Biochemist: A tyrosine sits midway along the helical site on our target, a DUF2508 family protein from Lachnospiraceae. The binder is an 81-residue minibinder.

Target: MKLFKPSKETDDRYTLLKDDLARTTAELNIAYTNLQNVVEPDLIDYYIYQAKAVQMRYKFLLECVKKIEDSYAKNPL

Starting binder: MSKSKRRTAESVERILRQLKRVVQAIKSSKLSDEHKVRLLELVLDFYETILDLPEGEEDEELARRGAKSVRGLIRKYERAA

Co-folded model of the target and the binder:
């Protein structure tokens, strides 16, 4: 919880996290497209594991980004 | 910052819309009911991720409805298996 204005370091970290989130979002879209198009039963496990790994990374990045965004909204200076 | 927060919300909304398409593809597929359940459990995990976020989210209602629908489908296919 910060009582001060966001620092340059916080803004830089936020920018990097947003970029990572955008790239991970693109990976998630691809993983879900693979699930939409799966026709081979033997590939189902592969696509499930692929999507699960990306979902876990997405969750982590989203939580980090939202924590920073929430701190801006709740503690403006 | 306000624009960036809106972009994050828009990104989540787009993923939720894609998941609705994924669910429809699973429903109409020729996959076994067992495979459908496993795929739907993966989709449910994402909805639950959104619902577990500490702040109210504009997409919370969409995610809640999606999760309810998917849970119903899982029960349907599990009974058929």
């Amino acid at each position: 919880m910060k009582l001060f204005k966001p620092s340059k370091e916080t803004d830089d970290r936020y920018t990097l996290l947003k970029d990572d989130l955008a790239r991970t979002t693109a990976e998630l879209n691809i993983a879900y497209t693979n699930l939409q198009n799966v026709v081979e039963p033997d590939l189902i496990d592969y696509y499930i594991y692929q999507a699960k790994a990306v979902q876990m990374r997405y969750k982590f990045l989203l939580e980090c980004v939202k924590k920073i965004e929430d701190s801006y909204a709740k503690n403006p200076l | 910052m306000s624009k960036s927060k809106r972009r994050t919300a828009e990104s989540v909304e787009r993923i939720l819309r894609q998941l609705k398409r994924v669910v429809q593809a699973i429903k109409s597929s020729k996959l076994s009911d067992e495979h459908k359940v496993r795929l739907l459990e993966l989709v449910l995990d994402f909805y639950e991720t959104i619902l577990d976020l500490p702040e109210g989210e504009e997409d919370e209602e969409l995610a809640r409805r999606g999760a309810k629908s998917v849970r119903g489908l899982i029960r349907k296919y599990e009974r058929a298996a």

How do they meet?

Structural biologist: The binder's first helix lies against that tyrosine, Tyr32, and its second runs along the target from Ile44 to Lys59. All structures and effects on binding here are computed, presumably sensible estimates rather than measurements. Each variant is built on and compared with the baseline, the best design so far.

Biochemist: What happens with asparagine in place of the binder's Gln18 and lysine in place of its Glu55?

Structural biologist: A large predicted loss. Gln18 rests against target Asn29 and Tyr32 and hydrogen-bonds to Thr33, Gln36 and the Asn29 backbone. The shorter asparagine bonds only to Asn29. Glu55 touches target Asp70, whereas lysine finds no steady partner. This variant cannot separate the two changes.

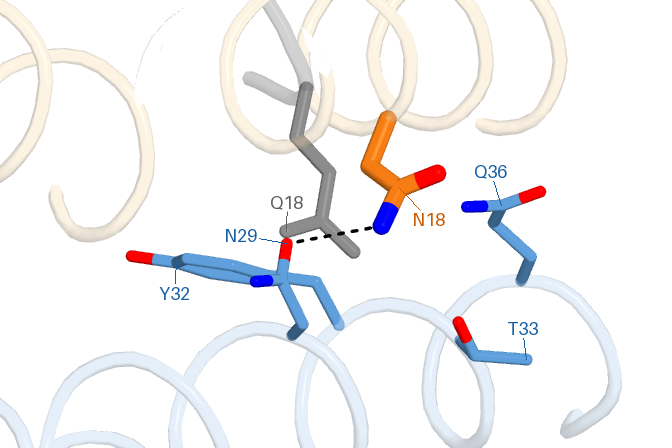
Asparagine (orange) in place of binder Gln18 (gray), with target Asn29, Tyr32, Thr33 and Gln36 in blue. Only one of the repeated predictions is pictured each time, with dashes for its possible hydrogen bonds; some don't hold up in repeat predictions, and the text doesn't count them.

Biochemist: And lysine in place of Glu55 alone?

Structural biologist: That also comes out far behind in the prediction, so the asparagine's effect remains unknown. Removing a like charge beside target Asp70 sounds attractive, but lysine forms no salt bridge there. Binder Ser4 and Thr8 also lose their hydrogen bonds to target Lys18, which may contribute.

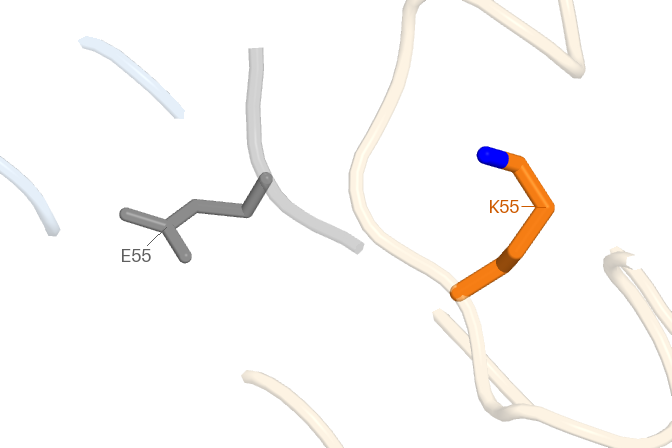
Lysine in place of binder Glu55, with the old binder laid onto the new pose.

Biochemist: What about tyrosine in place of Ile15, in the binder's first helix?

Structural biologist: The predicted loss is large. Isoleucine nestles among target Thr25, Leu28, Tyr32 and Tyr58, while tyrosine keeps only Leu28 and Tyr32. The bigger ring probably fits this hollow poorly.

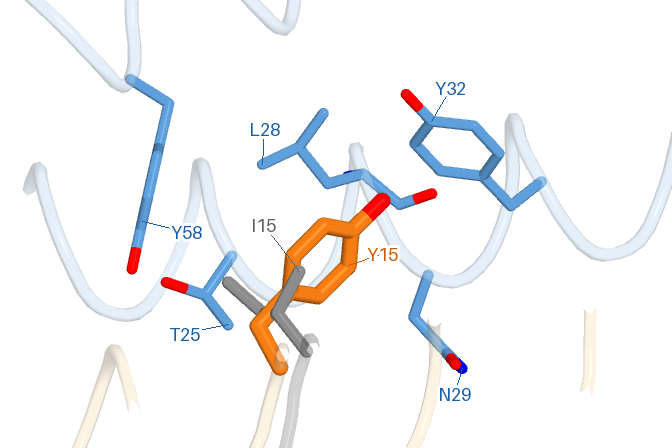
Tyrosine in place of binder Ile15, near target Thr25, Leu28, Tyr32 and Tyr58.

Biochemist: In its second helix, arginine in place of Leu39?

Structural biologist: It comes out behind in the prediction. Leucine covers target Ile44 and Ile48. Arginine instead lies against target Leu35 and bonds to the backbone there and at Val38, apparently a poor exchange for hydrophobic packing.

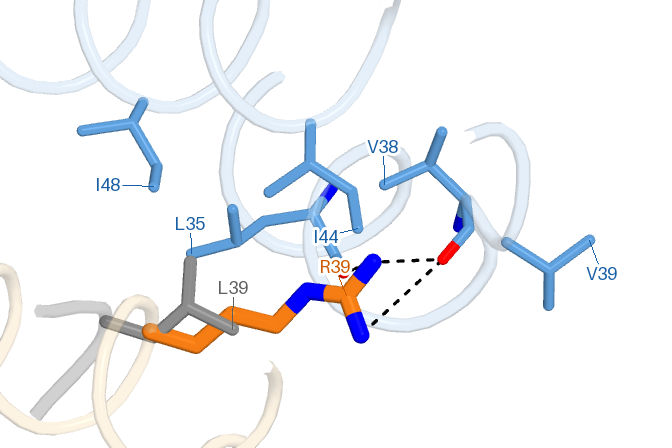
Arginine in place of binder Leu39, with target Leu35, Val38, Ile44 and Ile48.

Biochemist: One turn along, methionine in place of Leu42?

Structural biologist: A predicted loss. Methionine keeps leucine's contacts with target Ala51, Lys52 and Gln55 and adds Tyr32 and Leu35, so those contacts don't explain it. Ordering a more flexible side chain may carry a cost.

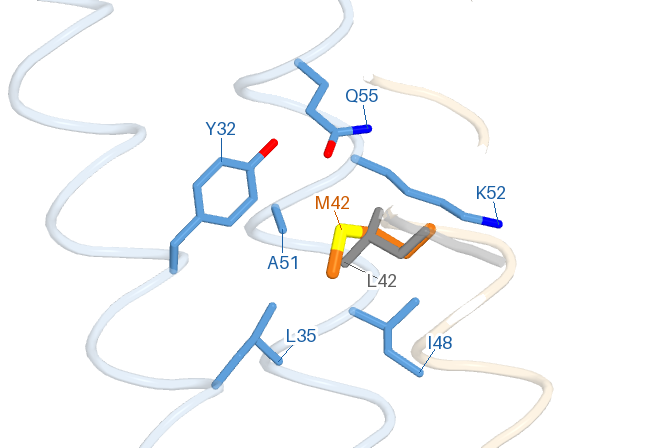
Methionine in place of binder Leu42, among target Tyr32, Leu35, Ala51, Lys52 and Gln55.

Biochemist: Suppose the binder has tyrosine in place of Arg38 and glutamine in place of Leu42.

Structural biologist: Then it falls far behind in the prediction, and the pose shifts. Arg38 forms a salt bridge with target Asp45 and leans on Ile48, but tyrosine holds no steady contact. Glutamine leaves leucine's partners for target Ile48. Losing either the charge pair or the nonpolar packing could be responsible.

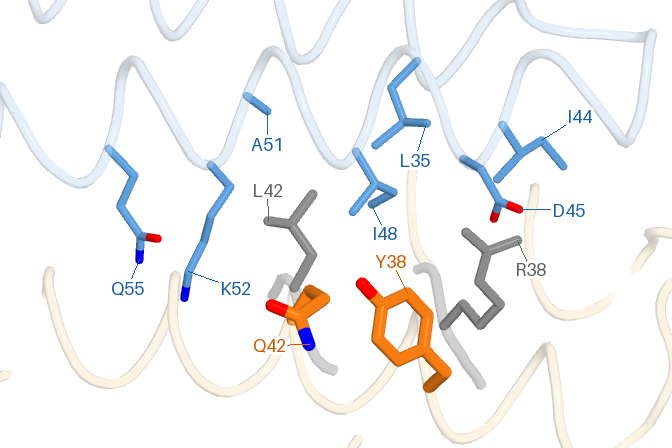
Tyrosine and glutamine in place of binder Arg38 and Leu42, with target Asp45, Ile48, Ala51, Lys52 and Gln55.

Biochemist: Back in the binder's first helix, lysine in place of Arg21?

Structural biologist: The prediction is about level, so the baseline stays. Both side chains are positive, and both merely graze target Gln36.

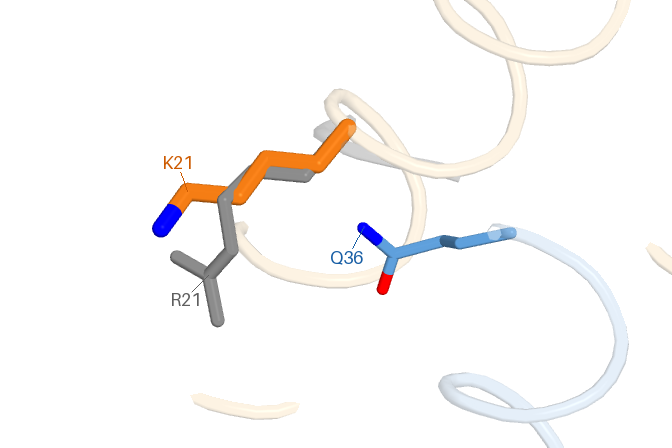
Lysine in place of binder Arg21, beside target Gln36.

Biochemist: And glutamine in place of Ser4, in the binder's opening loop?

Structural biologist: Essentially no predicted difference. Glutamine gives up serine's side-chain hydrogen bonds to target Tyr14 and Lys18, but still touches Tyr14 and keeps the backbone bond to Lys18. Those side-chain bonds seem dispensable.

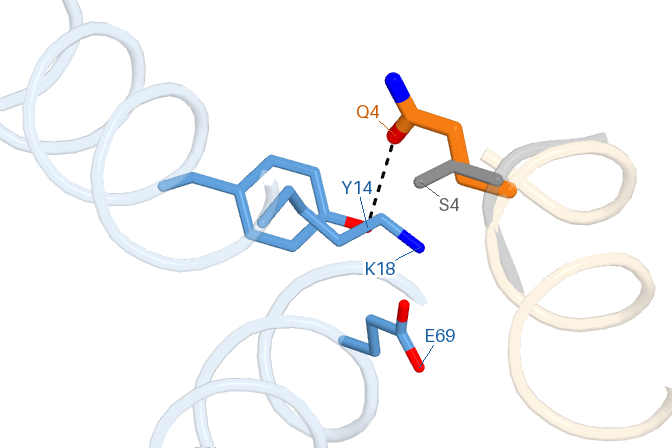
Glutamine in place of binder Ser4, with target Tyr14, Lys18 and Glu69.

Biochemist: What of leucine in place of Ser11 and isoleucine in place of Thr49, one on each of those binder helices?

Structural biologist: Together they roughly tie with the baseline in the prediction. Serine only brushes target Thr25 and Tyr58, while leucine settles against Ala22 and Thr25. Isoleucine keeps threonine's contact with target Lys59 and adds Gln55, but binder Asp45 and Phe46 lose hold of that glutamine. The effects may cancel.

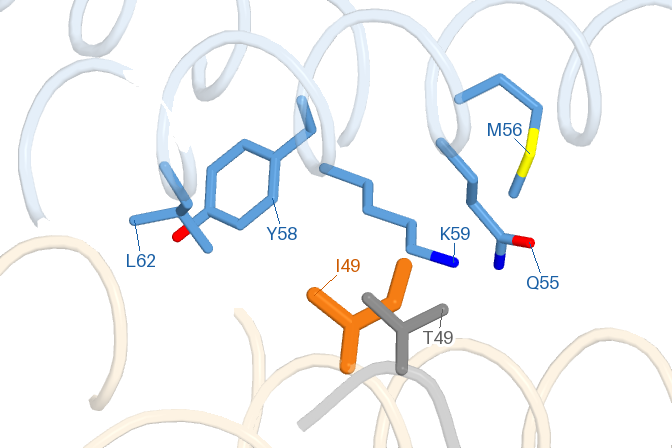
Isoleucine in place of binder Thr49, near target Gln55, Tyr58 and Lys59.

Biochemist: Lysine in place of Leu31, in the loop between those helices?

Structural biologist: That gives a predicted loss. Either residue touches target Ile44, but a charged side chain is probably a poorer neighbour for that hydrophobic surface.

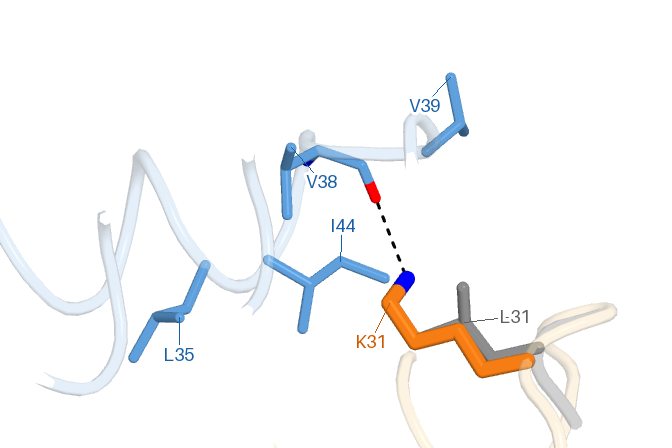
Lysine in place of binder Leu31, with target Leu35, Val38, Val39 and Ile44.

Biochemist: How about leucine in place of the binder's Arg21?

Structural biologist: It comes out ahead in the prediction and becomes the baseline. Like arginine, leucine hardly reaches target Gln36, so local contacts offer no explanation. Since lysine makes no difference here, shedding the positive charge may matter. Farther off, binder Met1 and Ser4 let go of target Tyr72 and Tyr14, while binder Arg6 meets target Glu69 and forms a salt bridge with Asp70, though near the like-charged Lys66.

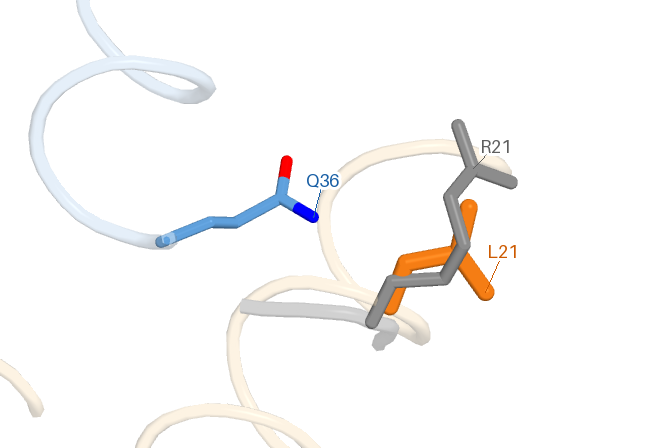
Leucine in place of binder Arg21, beside target Gln36.

Biochemist: With Leu21 carried forward, what does asparagine in place of the binder's Leu53 do?

Structural biologist: It brings a predicted loss. This loop leucine lies across target Leu62 and Lys66, and the smaller, polar asparagine retains only Leu62. Binder Arg6 also loses its new salt bridge. Nonpolar bulk seems useful at position 53.

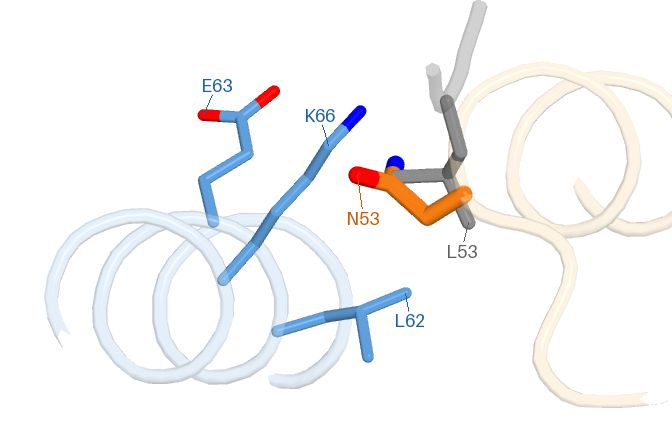
Asparagine in place of binder Leu53, with target Leu62, Glu63 and Lys66.

Biochemist: Tryptophan in place of Phe46, in the binder's second helix?

Structural biologist: The prediction puts it far behind. Tryptophan keeps phenylalanine's contacts with target Leu28 and Tyr58, reaches Gln55 and hydrogen-bonds to Tyr32. However, binder Ile15 comes off that tyrosine, and binder Gln18 loses bonds to target Asn29 and Gln36. The larger ring may crowd the first helix away.

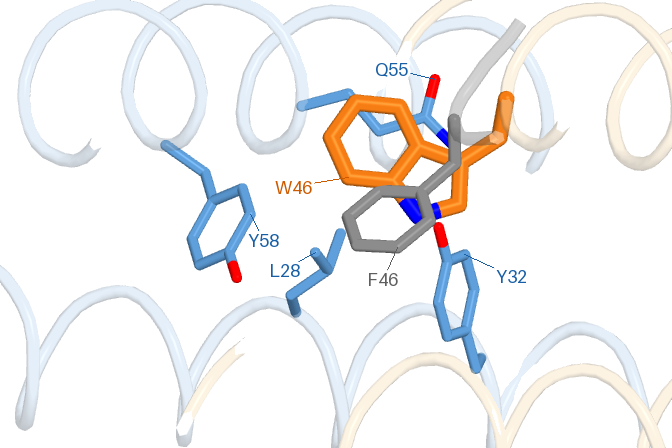
Tryptophan in place of binder Phe46, among target Leu28, Tyr32, Gln55 and Tyr58.

Biochemist: Serine in place of Arg7, early in the binder's first helix?

Structural biologist: A predicted draw, so arginine stays. Serine removes a like charge near target Lys18 while preserving the contact with it and a backbone bond to target Glu69. That repulsion appears to matter little.

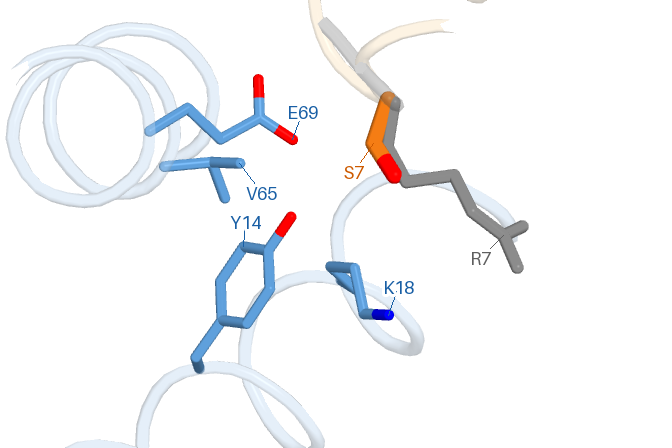
Serine in place of binder Arg7, with target Tyr14, Lys18, Val65 and Glu69.

Biochemist: What if the binder has valine in place of Ile15 and tyrosine in place of Phe46?

Structural biologist: A large predicted loss. In the baseline both residues touch target Leu28, with Ile15 also against Thr25 and Tyr32, and Phe46 against Tyr58. The variant cannot be placed reliably on the target, so there are no new contacts to interpret, and neither change can be singled out.

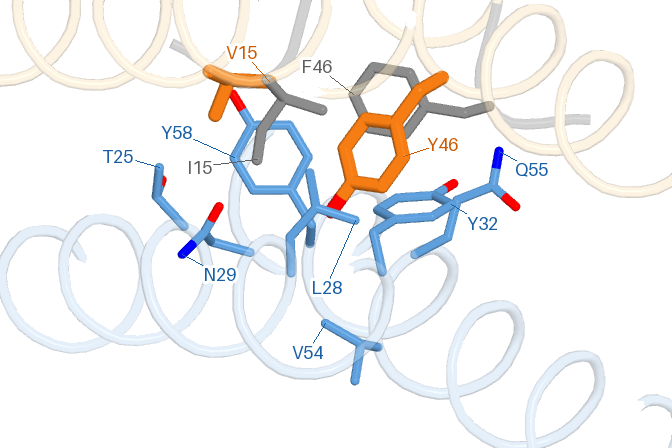
Valine and tyrosine in place of binder Ile15 and Phe46, with target Thr25, Leu28, Tyr32 and Tyr58.

Biochemist: And asparagine in place of its Ser4, with glutamine in place of Phe46?

Structural biologist: That is a predicted gain, and both changes enter the baseline. Position 4 has no steady contact before or after. Gln46 gives up target Leu28, stays against Tyr58 and hydrogen-bonds to Tyr32. Binder Ile15 keeps Tyr32 and regains Tyr58, although binder Gln18 and Asp45 lose bonds to target Gln36 and Gln55, respectively. Glutamine may satisfy the tyrosine's hydroxyl without tryptophan's bulk, but no variant isolates it.

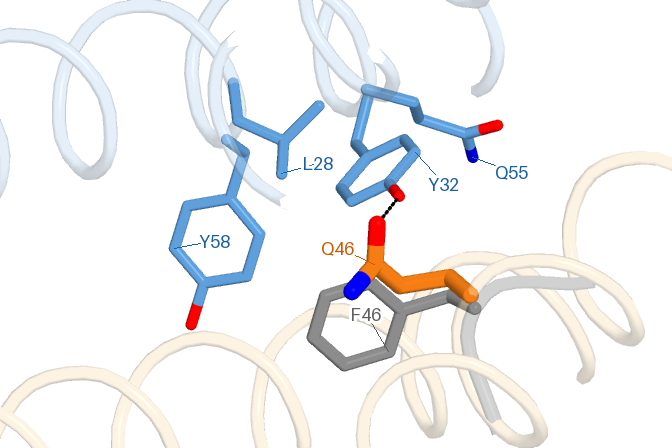
Glutamine in place of binder Phe46, among target Leu28, Tyr32, Gln55 and Tyr58.

Biochemist: Which design is best overall?

Structural biologist: The one carrying Asn4, Leu21 and Gln46. It comes out ahead of the start in the prediction, with a confidently modelled interface.

Final binder: MSKNKRRTAESVERILRQLKLVVQAIKSSKLSDEHKVRLLELVLDQYETILDLPEGEEDEELARRGAKSVRGLIRKYERAA

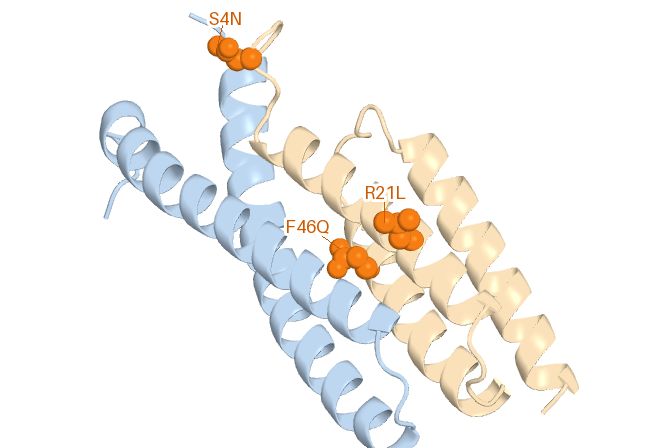
The final complex, with the target pale blue, the binder pale orange and the changed side chains as orange spheres.

Biochemist: So what does this target want from a binder?

Structural biologist: The predictions favor aliphatic side chains on its hydrophobic patches: binder Ile15 against target Leu28, Tyr32 and Tyr58, and binder leucines 31, 39, 42 and 53 against target Ile44, Ile48, Ala51 and Leu62, respectively. The favored design adds matched polar partners, with Gln18 at target Asn29 and Thr33, Arg38 at target Asp45, and Gln46 at target Tyr32, though the case for each rests on paired changes.

At the edges, the predictions prefer leucine at binder position 21 and glutamate over lysine at 55, while positions 4 and 7 tolerate the polar replacements tried. They argue against tyrosine at 15, tryptophan at 46, methionine at 42, and charged or polar substitutes for the interface leucines. Extra contacts at one position are no assurance of a predicted gain, especially when neighbouring residues lose theirs.